# Side-chain changes in a minibinder against a DUF5348 protein

The target is a DUF5348 domain-containing protein from Planococcaceae.

Target sequence: MSYFSKSSTAISLEDTEKEFGKLKRQLHDLLYRLGDDGENIASSWDVDERFLIQQYRGLTEKLDDIHRKLEYLSKDVVSEGPIFHNSAGRYEMLNGDYFTSGSTIELLVKNEDERAYWIQTIIEHNGDDYYAVALGRETSINGMTARLRR

Starting binder: MLLSKDMSEEEAEILFRKMLKEAMEKKKSVEEYKEMLKSLSKANLPYKANKGLMFLYVFYKQNGDKEKYKELVKIVAKFPGGEKDYKEFEKHLN

Here is the predicted structure of the unmutated complex.
Amino acid sequence: MSYFSKSSTAISLEDTEKEFGKLKRQLHDLLYRLGDDGENIASSWDVDERFLIQQYRGLTEKLDDIHRKLEYLSKDVVSEGPIFHNSAGRYEMLNGDYFTSGSTIELLVKNEDERAYWIQTIIEHNGDDYYAVALGRETSINGMTARLRR
Amino acid sequence: MLLSKDMSEEEAEILFRKMLKEAMEKKKSVEEYKEMLKSLSKANLPYKANKGLMFLYVFYKQNGDKEKYKELVKIVAKFPGGEKDYKEFEKHLN
Repeated sequence: MSYFSKSSTAISLEDTEKEFGKLKRQLHDLLYRLGDDGENIASSWDVDERFLIQQYRGLTEKLDDIHRKLEYLSKDVVSEGPIFHNSAGRYEMLNGDYFTSGSTIELLVKNEDERAYWIQTIIEHNGDDYYAVALGRETSINGMTARLRR
Repeated sequence: MLLSKDMSEEEAEILFRKMLKEAMEKKKSVEEYKEMLKSLSKANLPYKANKGLMFLYVFYKQNGDKEKYKELVKIVAKFPGGEKDYKEFEKHLN
């Protein structure tokens, strides 16, 4: 038997979020000390130490990505609803909030005869119209349900 | 108050936003929605079909009456680009 021993009961979403909350706080403190991409790690003239420094800078960048994701997921959903082109050609919520290139939103994807699911995406402009990077330039997002975290 | 063709685009945008906000805050009859949509059709505004879809969404969420909803859809479908925009919106509604 592997010494990984998978629990006979699934871990709940609530307990998973609790564990990632602990990790988020630990990462915050670590990244403060190391810098977001490990720039605070002292440099060295030694070739072997330089190798390790680069490896830890790479790992720090990955941990920063994880920390940013955890920060994002910890934000509250502050609005949810359909998006439509406004008069300026940008997508906007019913309350008038609109998106620009680089905006992060979540979209509810519905496929015929399949369960809907949320995706996180960035909105970009292709010179002709705005699109969701996660869905590709050919998928219209007009009328899709979106939500914002803040 | 309703949109008119005599409003500047700026005035019409402001009024449209007020009408939408009021519809979101206070449940309106299908007759009131028909009046709002018909006034929107007369206004000189860009993306009128999308604006119409915003009213359709609000009605749909506040009311369960599919037959009255279909009556409103027929109005928006006649807007420039309305059939196309509705088909895309419909995919995401249910």

All structures are computed, as is every judgment of whether a change strengthens, weakens or preserves binding; nothing is measured.

## Candidate 1: N50Y

In the predictions, N50Y appears to compromise binding severely. In the starting binder, which serves as the reference until a candidate betters it, N50 of helix 3 lies against target F84 and hydrogen-bonds to target N142. The tyrosine variant has no reliable placement on the target, perhaps because the ring is too large for the space the amide occupies.

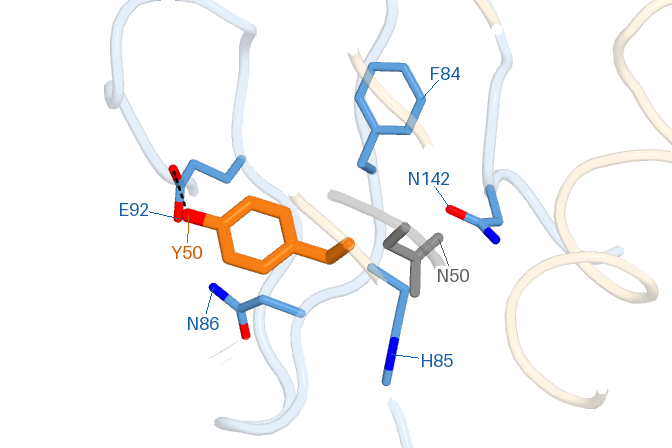
N50Y near target F84, H85, N86, E92 and N142, with the old side chain gray, the new one orange and target residues blue. The close-ups each come from a single predicted structure, whose polar contacts are dashed; a bond that most other predictions lack is treated as absent in the text.

## Candidate 2: L53M

For predicted binding, L53M is neither a gain nor a loss relative to the reference. Leucine and methionine both meet target F84 from helix 3, so a flexible aliphatic chain of similar volume seems an adequate substitute. The reference keeps leucine.

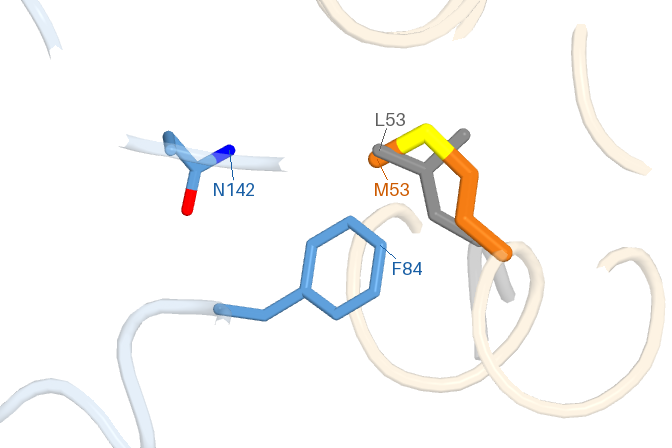
L53M beside target F84 and N142.

## Candidate 3: L20N

The computed outcome of L20N is a large loss in target engagement. L20, on helix 1, makes a hydrophobic contact with target L94. With asparagine the binding mode becomes uncertain, plausibly because a polar amide is a poor partner for leucine.

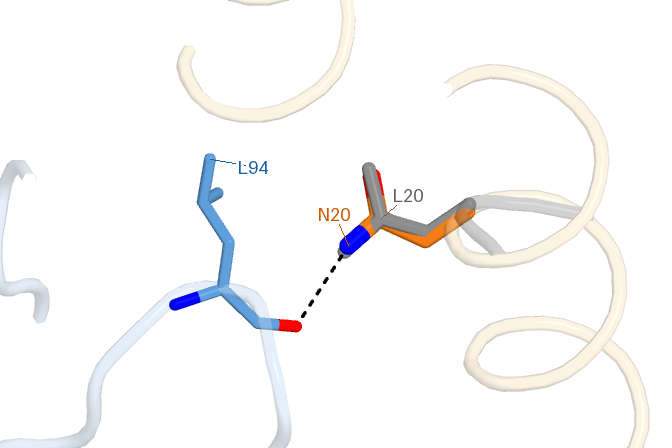
L20N opposite target L94.

## Candidate 4: L20Y

The computed verdict on L20Y is strongly detrimental. Tyrosine offers target L94 more nonpolar surface than asparagine does, yet again no well-defined complex emerges. Together, the two changes suggest that this position needs both the moderate size and the hydrophobicity of leucine.

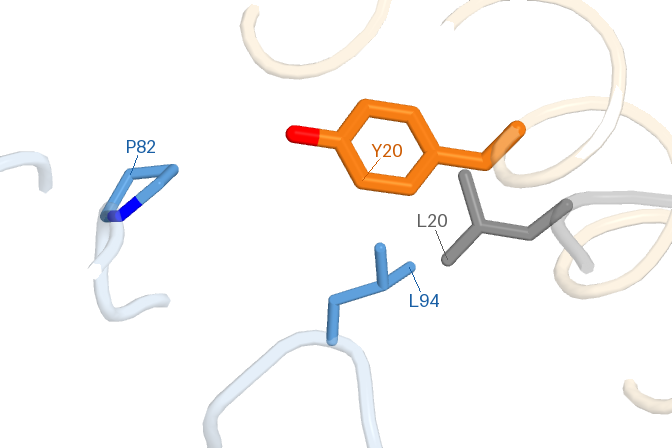
L20Y with target P82 and L94.

## Candidate 5: N50T

N50T sharply decreases the binder's predicted affinity. Threonine can form hydrogen bonds, but it is shorter than asparagine and may not reach target N142 while resting on target F84. As with tyrosine, the variant cannot be placed reliably, which suggests that the geometry of the amide matters.

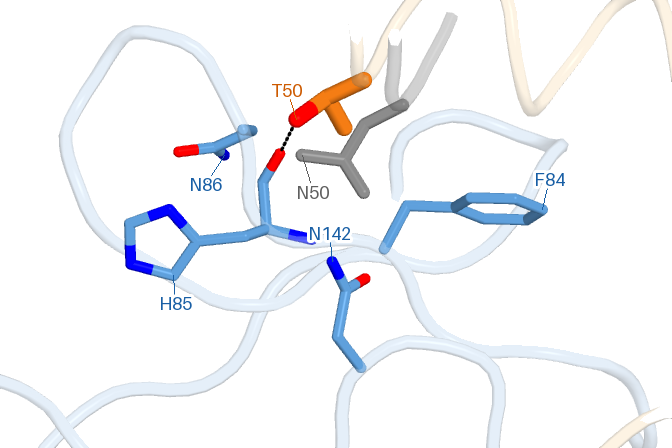
N50T among target F84, H85, N86 and N142.

## Candidate 6: L53Y

Modelling L53Y suggests poorer binding. Where leucine sits against target F84, tyrosine leaves the arrangement of the complex in doubt. Since methionine is tolerated, the rigid ring or its hydroxyl is the likely difficulty.

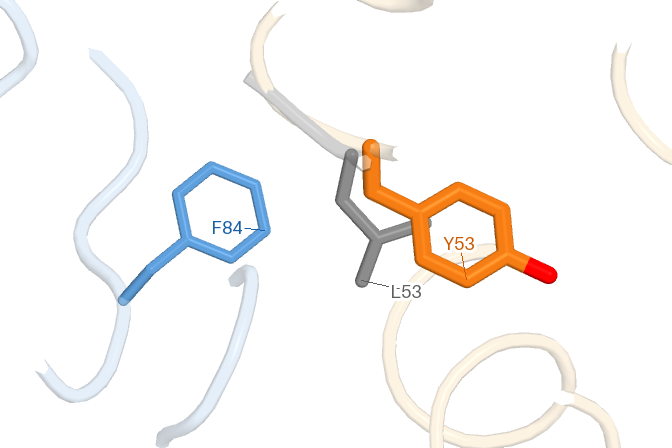
L53Y next to target F84.

## Candidate 7: F89V

By computation, F89V appears to weaken binding. F89, on helix 5, meets target F84 ring to ring. Valine still touches that residue and adds target N142 and G143, while binder Y47 loses target G89. A small branched side chain probably cannot replace the broad aromatic surface, even with more neighbours.

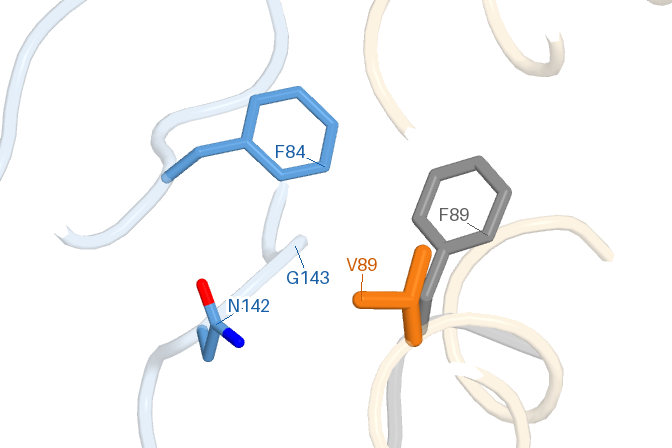
F89V with target F84, N142 and G143.

## Candidate 8: K51M

In terms of predicted binding, K51M is level with the reference. K51, on helix 3, donates a hydrogen bond to target S87, whereas methionine makes no lasting contact with the target. That bond therefore seems to contribute little, although the reference retains lysine.

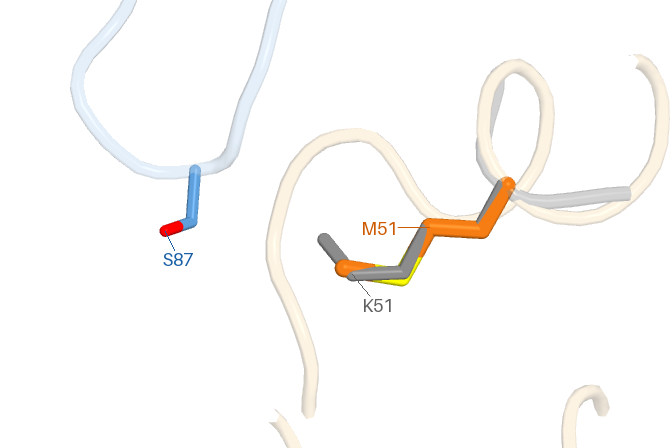
K51M near target S87.

## Candidate 9: M54K

The modelled result of M54K is a large loss of binding. From helix 3, M54 contacts target F84, E92 and L94. Lysine could in principle pair with the glutamate, but the variant finds no convincing bound arrangement. The cost of burying a charge between two hydrophobic residues is a likely cause.

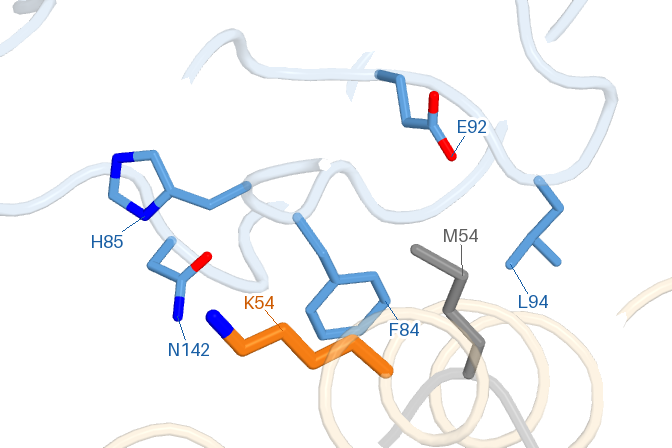
M54K, laid onto the reference pose, with target F84, H85, E92, L94 and N142.

## Candidate 10: E13D

The prediction for E13D is beneficial. Glutamate and aspartate both hydrogen-bond to target S87 from helix 1, and elsewhere binder Y47 ceases to touch target N86 and S87. The shorter side chain may give up less freedom in making the bond, but the contacts themselves do not explain the gain. E13D is carried forward into the reference.

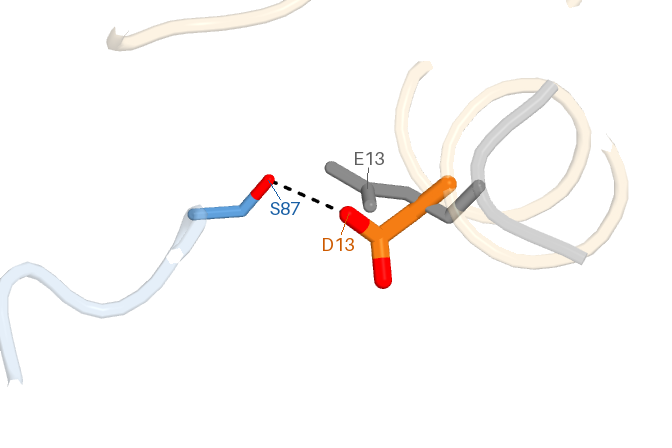
E13D beside target S87.

## Candidate 11: Y47H

Y47H greatly lowers the binder's expected affinity. In the reference, this loop tyrosine rests on target H85 and G89. Histidine instead touches target N86 and S87 and hydrogen-bonds to the N86 backbone, while binder D13 loses its bond to target S87. The new contacts apparently fall well short of replacing the old ones.

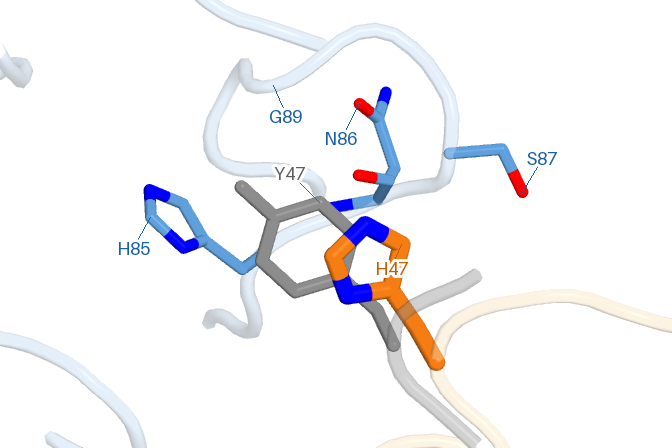
Y47H with target H85, N86, S87 and G89.

## Candidate 12: Y47R

Calculation on Y47R points to poorer binding. Arginine stays against target H85 and forms hydrogen bonds to it and to the backbone of target N86, but lacks tyrosine's contact with target G89. Both replacements at this position give up that contact, suggesting that the fit of the tyrosine ring outweighs added polar bonds.

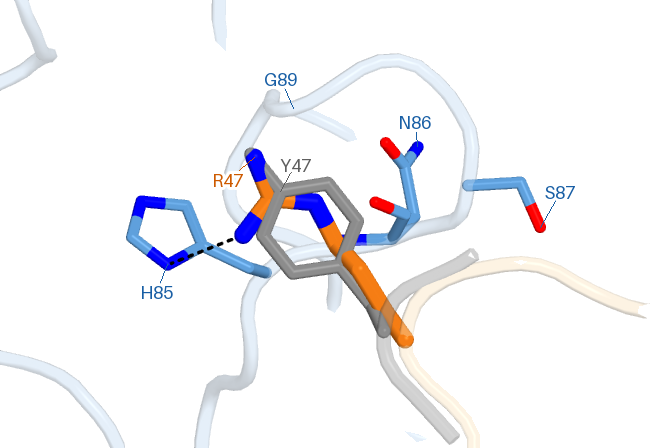
Y47R near target H85, N86, S87 and G89.

## Candidate 13: E88H

As modelled, E88H appears to impair binding badly. E88, on helix 5, only grazes target S140 and N142. Histidine settles against the serine and hydrogen-bonds to the asparagine's backbone, so the contacts do not account for the loss. Removal of the negative charge may play a part.

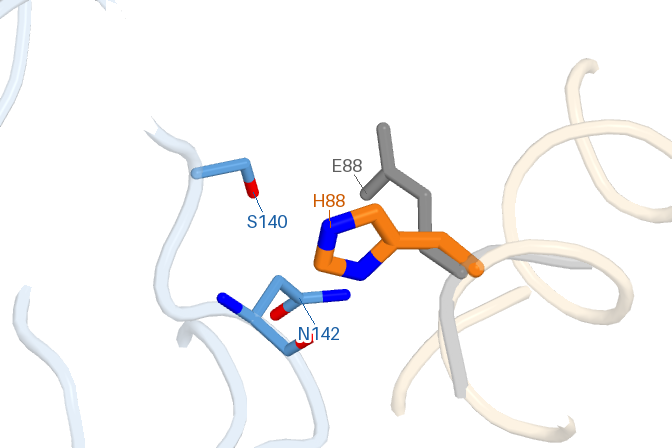
E88H facing target S140 and N142.

## Candidate 14: E9Q

In predicted binding, E9Q stands neither ahead of nor behind the reference. Either side chain merely brushes target S87 from helix 1, and charge at this peripheral site seems unimportant. The change is not carried forward.

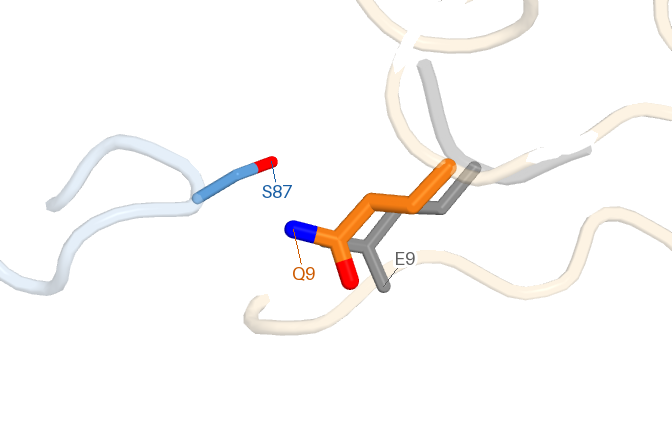
E9Q near target S87.

## Candidate 15: L45F

The expected effect of L45F on target engagement is a loss. Leucine and phenylalanine alike make only glancing contact with target S87 from this loop position. Elsewhere, binder L20 regains a steady contact with target L94, but binder D13 loses its hydrogen bond to target S87. The larger ring may act indirectly, by displacing its neighbours.

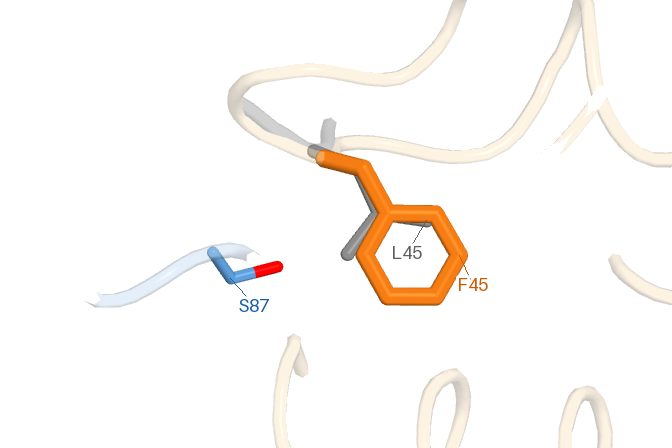
L45F alongside target S87.

## Candidate 16: F89H

F89H is computed to be detrimental. In the current reference, F89 lies against target F84 and G143. Histidine keeps both contacts and adds a hydrogen bond to the glycine's backbone, while binder N50 gains one to target H85. Taken with the valine result, this suggests that a large nonpolar ring is worth more here than extra hydrogen bonds, whose partners must first shed water.

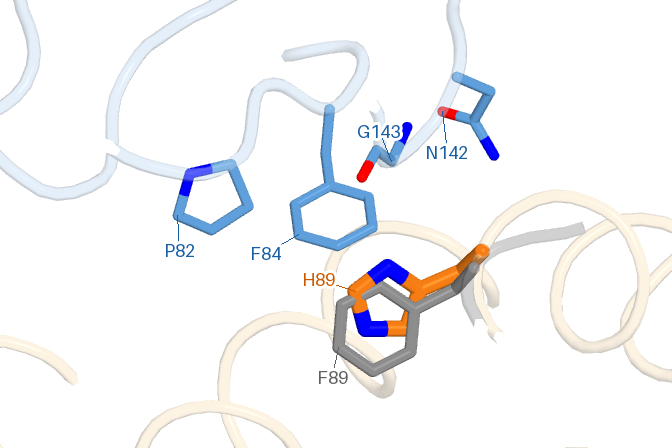
F89H among target P82, F84, N142 and G143.

## Candidate 17: M54F

M54F increases the binder's predicted affinity. Methionine in the current reference touches target F84 and L94; phenylalanine keeps both and extends to target E92 and M93. Binder L20 and V58 also close onto target L94. The ring probably fills this largely hydrophobic site more completely, consistent with the poor result for charged lysine. M54F joins E13D in the reference.

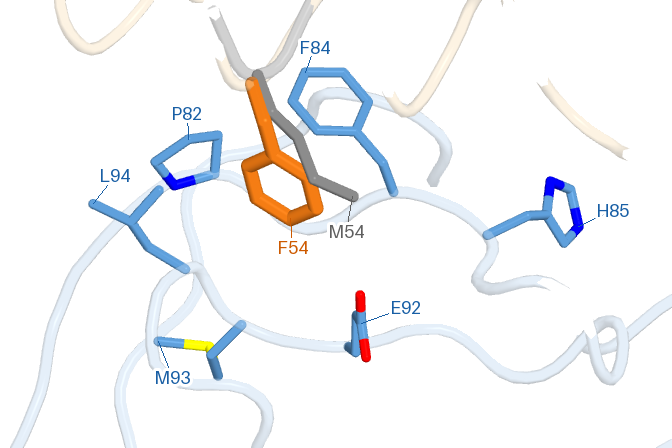
M54F with target P82, F84, H85, E92, M93 and L94.

## Candidate 18: Y47H

Modelling Y47H on the updated reference suggests much poorer binding. Tyrosine still rests on target H85 and G89, and this time the histidine variant has no dependable placement at all. The added packing around binder F54 does not seem to relieve the need for tyrosine in the loop.

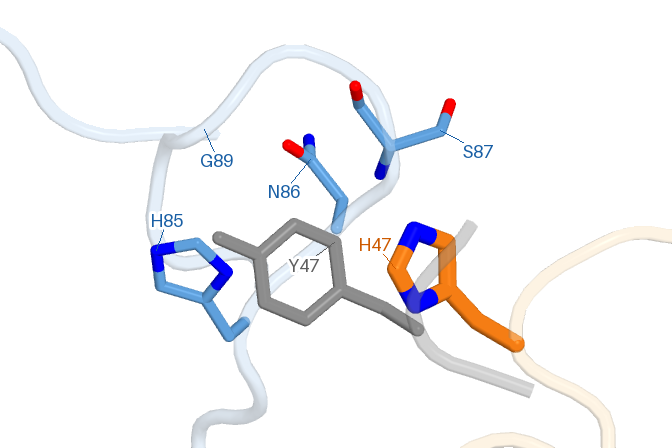
Y47H beside target H85, N86, S87 and G89.

## The resulting design

The best design is E13D/M54F. It is predicted to bind far better than the starting binder, and its interface is modelled with confidence.

Final binder: MLLSKDMSEEEADILFRKMLKEAMEKKKSVEEYKEMLKSLSKANLPYKANKGLFFLYVFYKQNGDKEKYKELVKIVAKFPGGEKDYKEFEKHLN

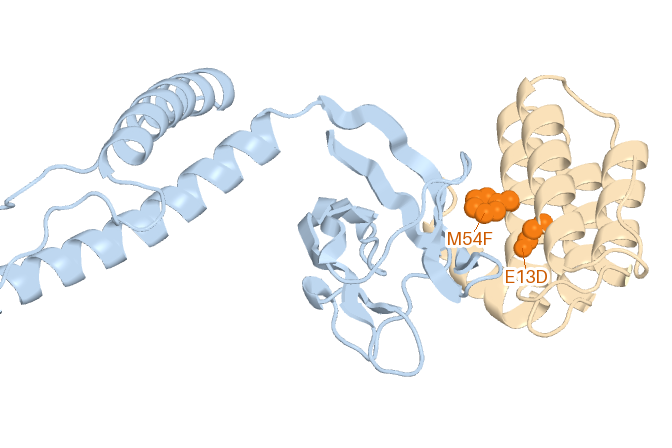
The whole final complex, with the target pale blue, the binder pale orange and the side chains changed by E13D/M54F as orange spheres.

## What the target asks of a binder

The predictions favor a closely fitted hydrophobic surface over target F84 and L94. On the binder, this means phenylalanine at 54 to span the two, phenylalanine at 89, leucine at 20, and leucine or methionine at 53. Binder M24, Y57 and V58 complete the cover of target L94, binder R17 forms a salt bridge with target E92, and binder H92 rests on target G143 and M144, although none of these is varied here.

Around that surface, the predictions favor binder asparagine at 50 to bond with target N142, aspartate over glutamate at 13 for target S87, and tyrosine at 47 against target H85 and G89. They also favor keeping binder L45 and E88, despite their faint direct contact. Binder positions 9 and 51 are more permissive, accepting glutamine and methionine respectively.

The changes to avoid in the binder are polar or charged groups in the hydrophobic surface, tyrosine at 20, 50 or 53, and smaller side chains at 50 or 89. An added hydrogen bond is no guarantee of improvement: at binder positions 47, 88 and 89, every change that creates one is predicted to weaken binding.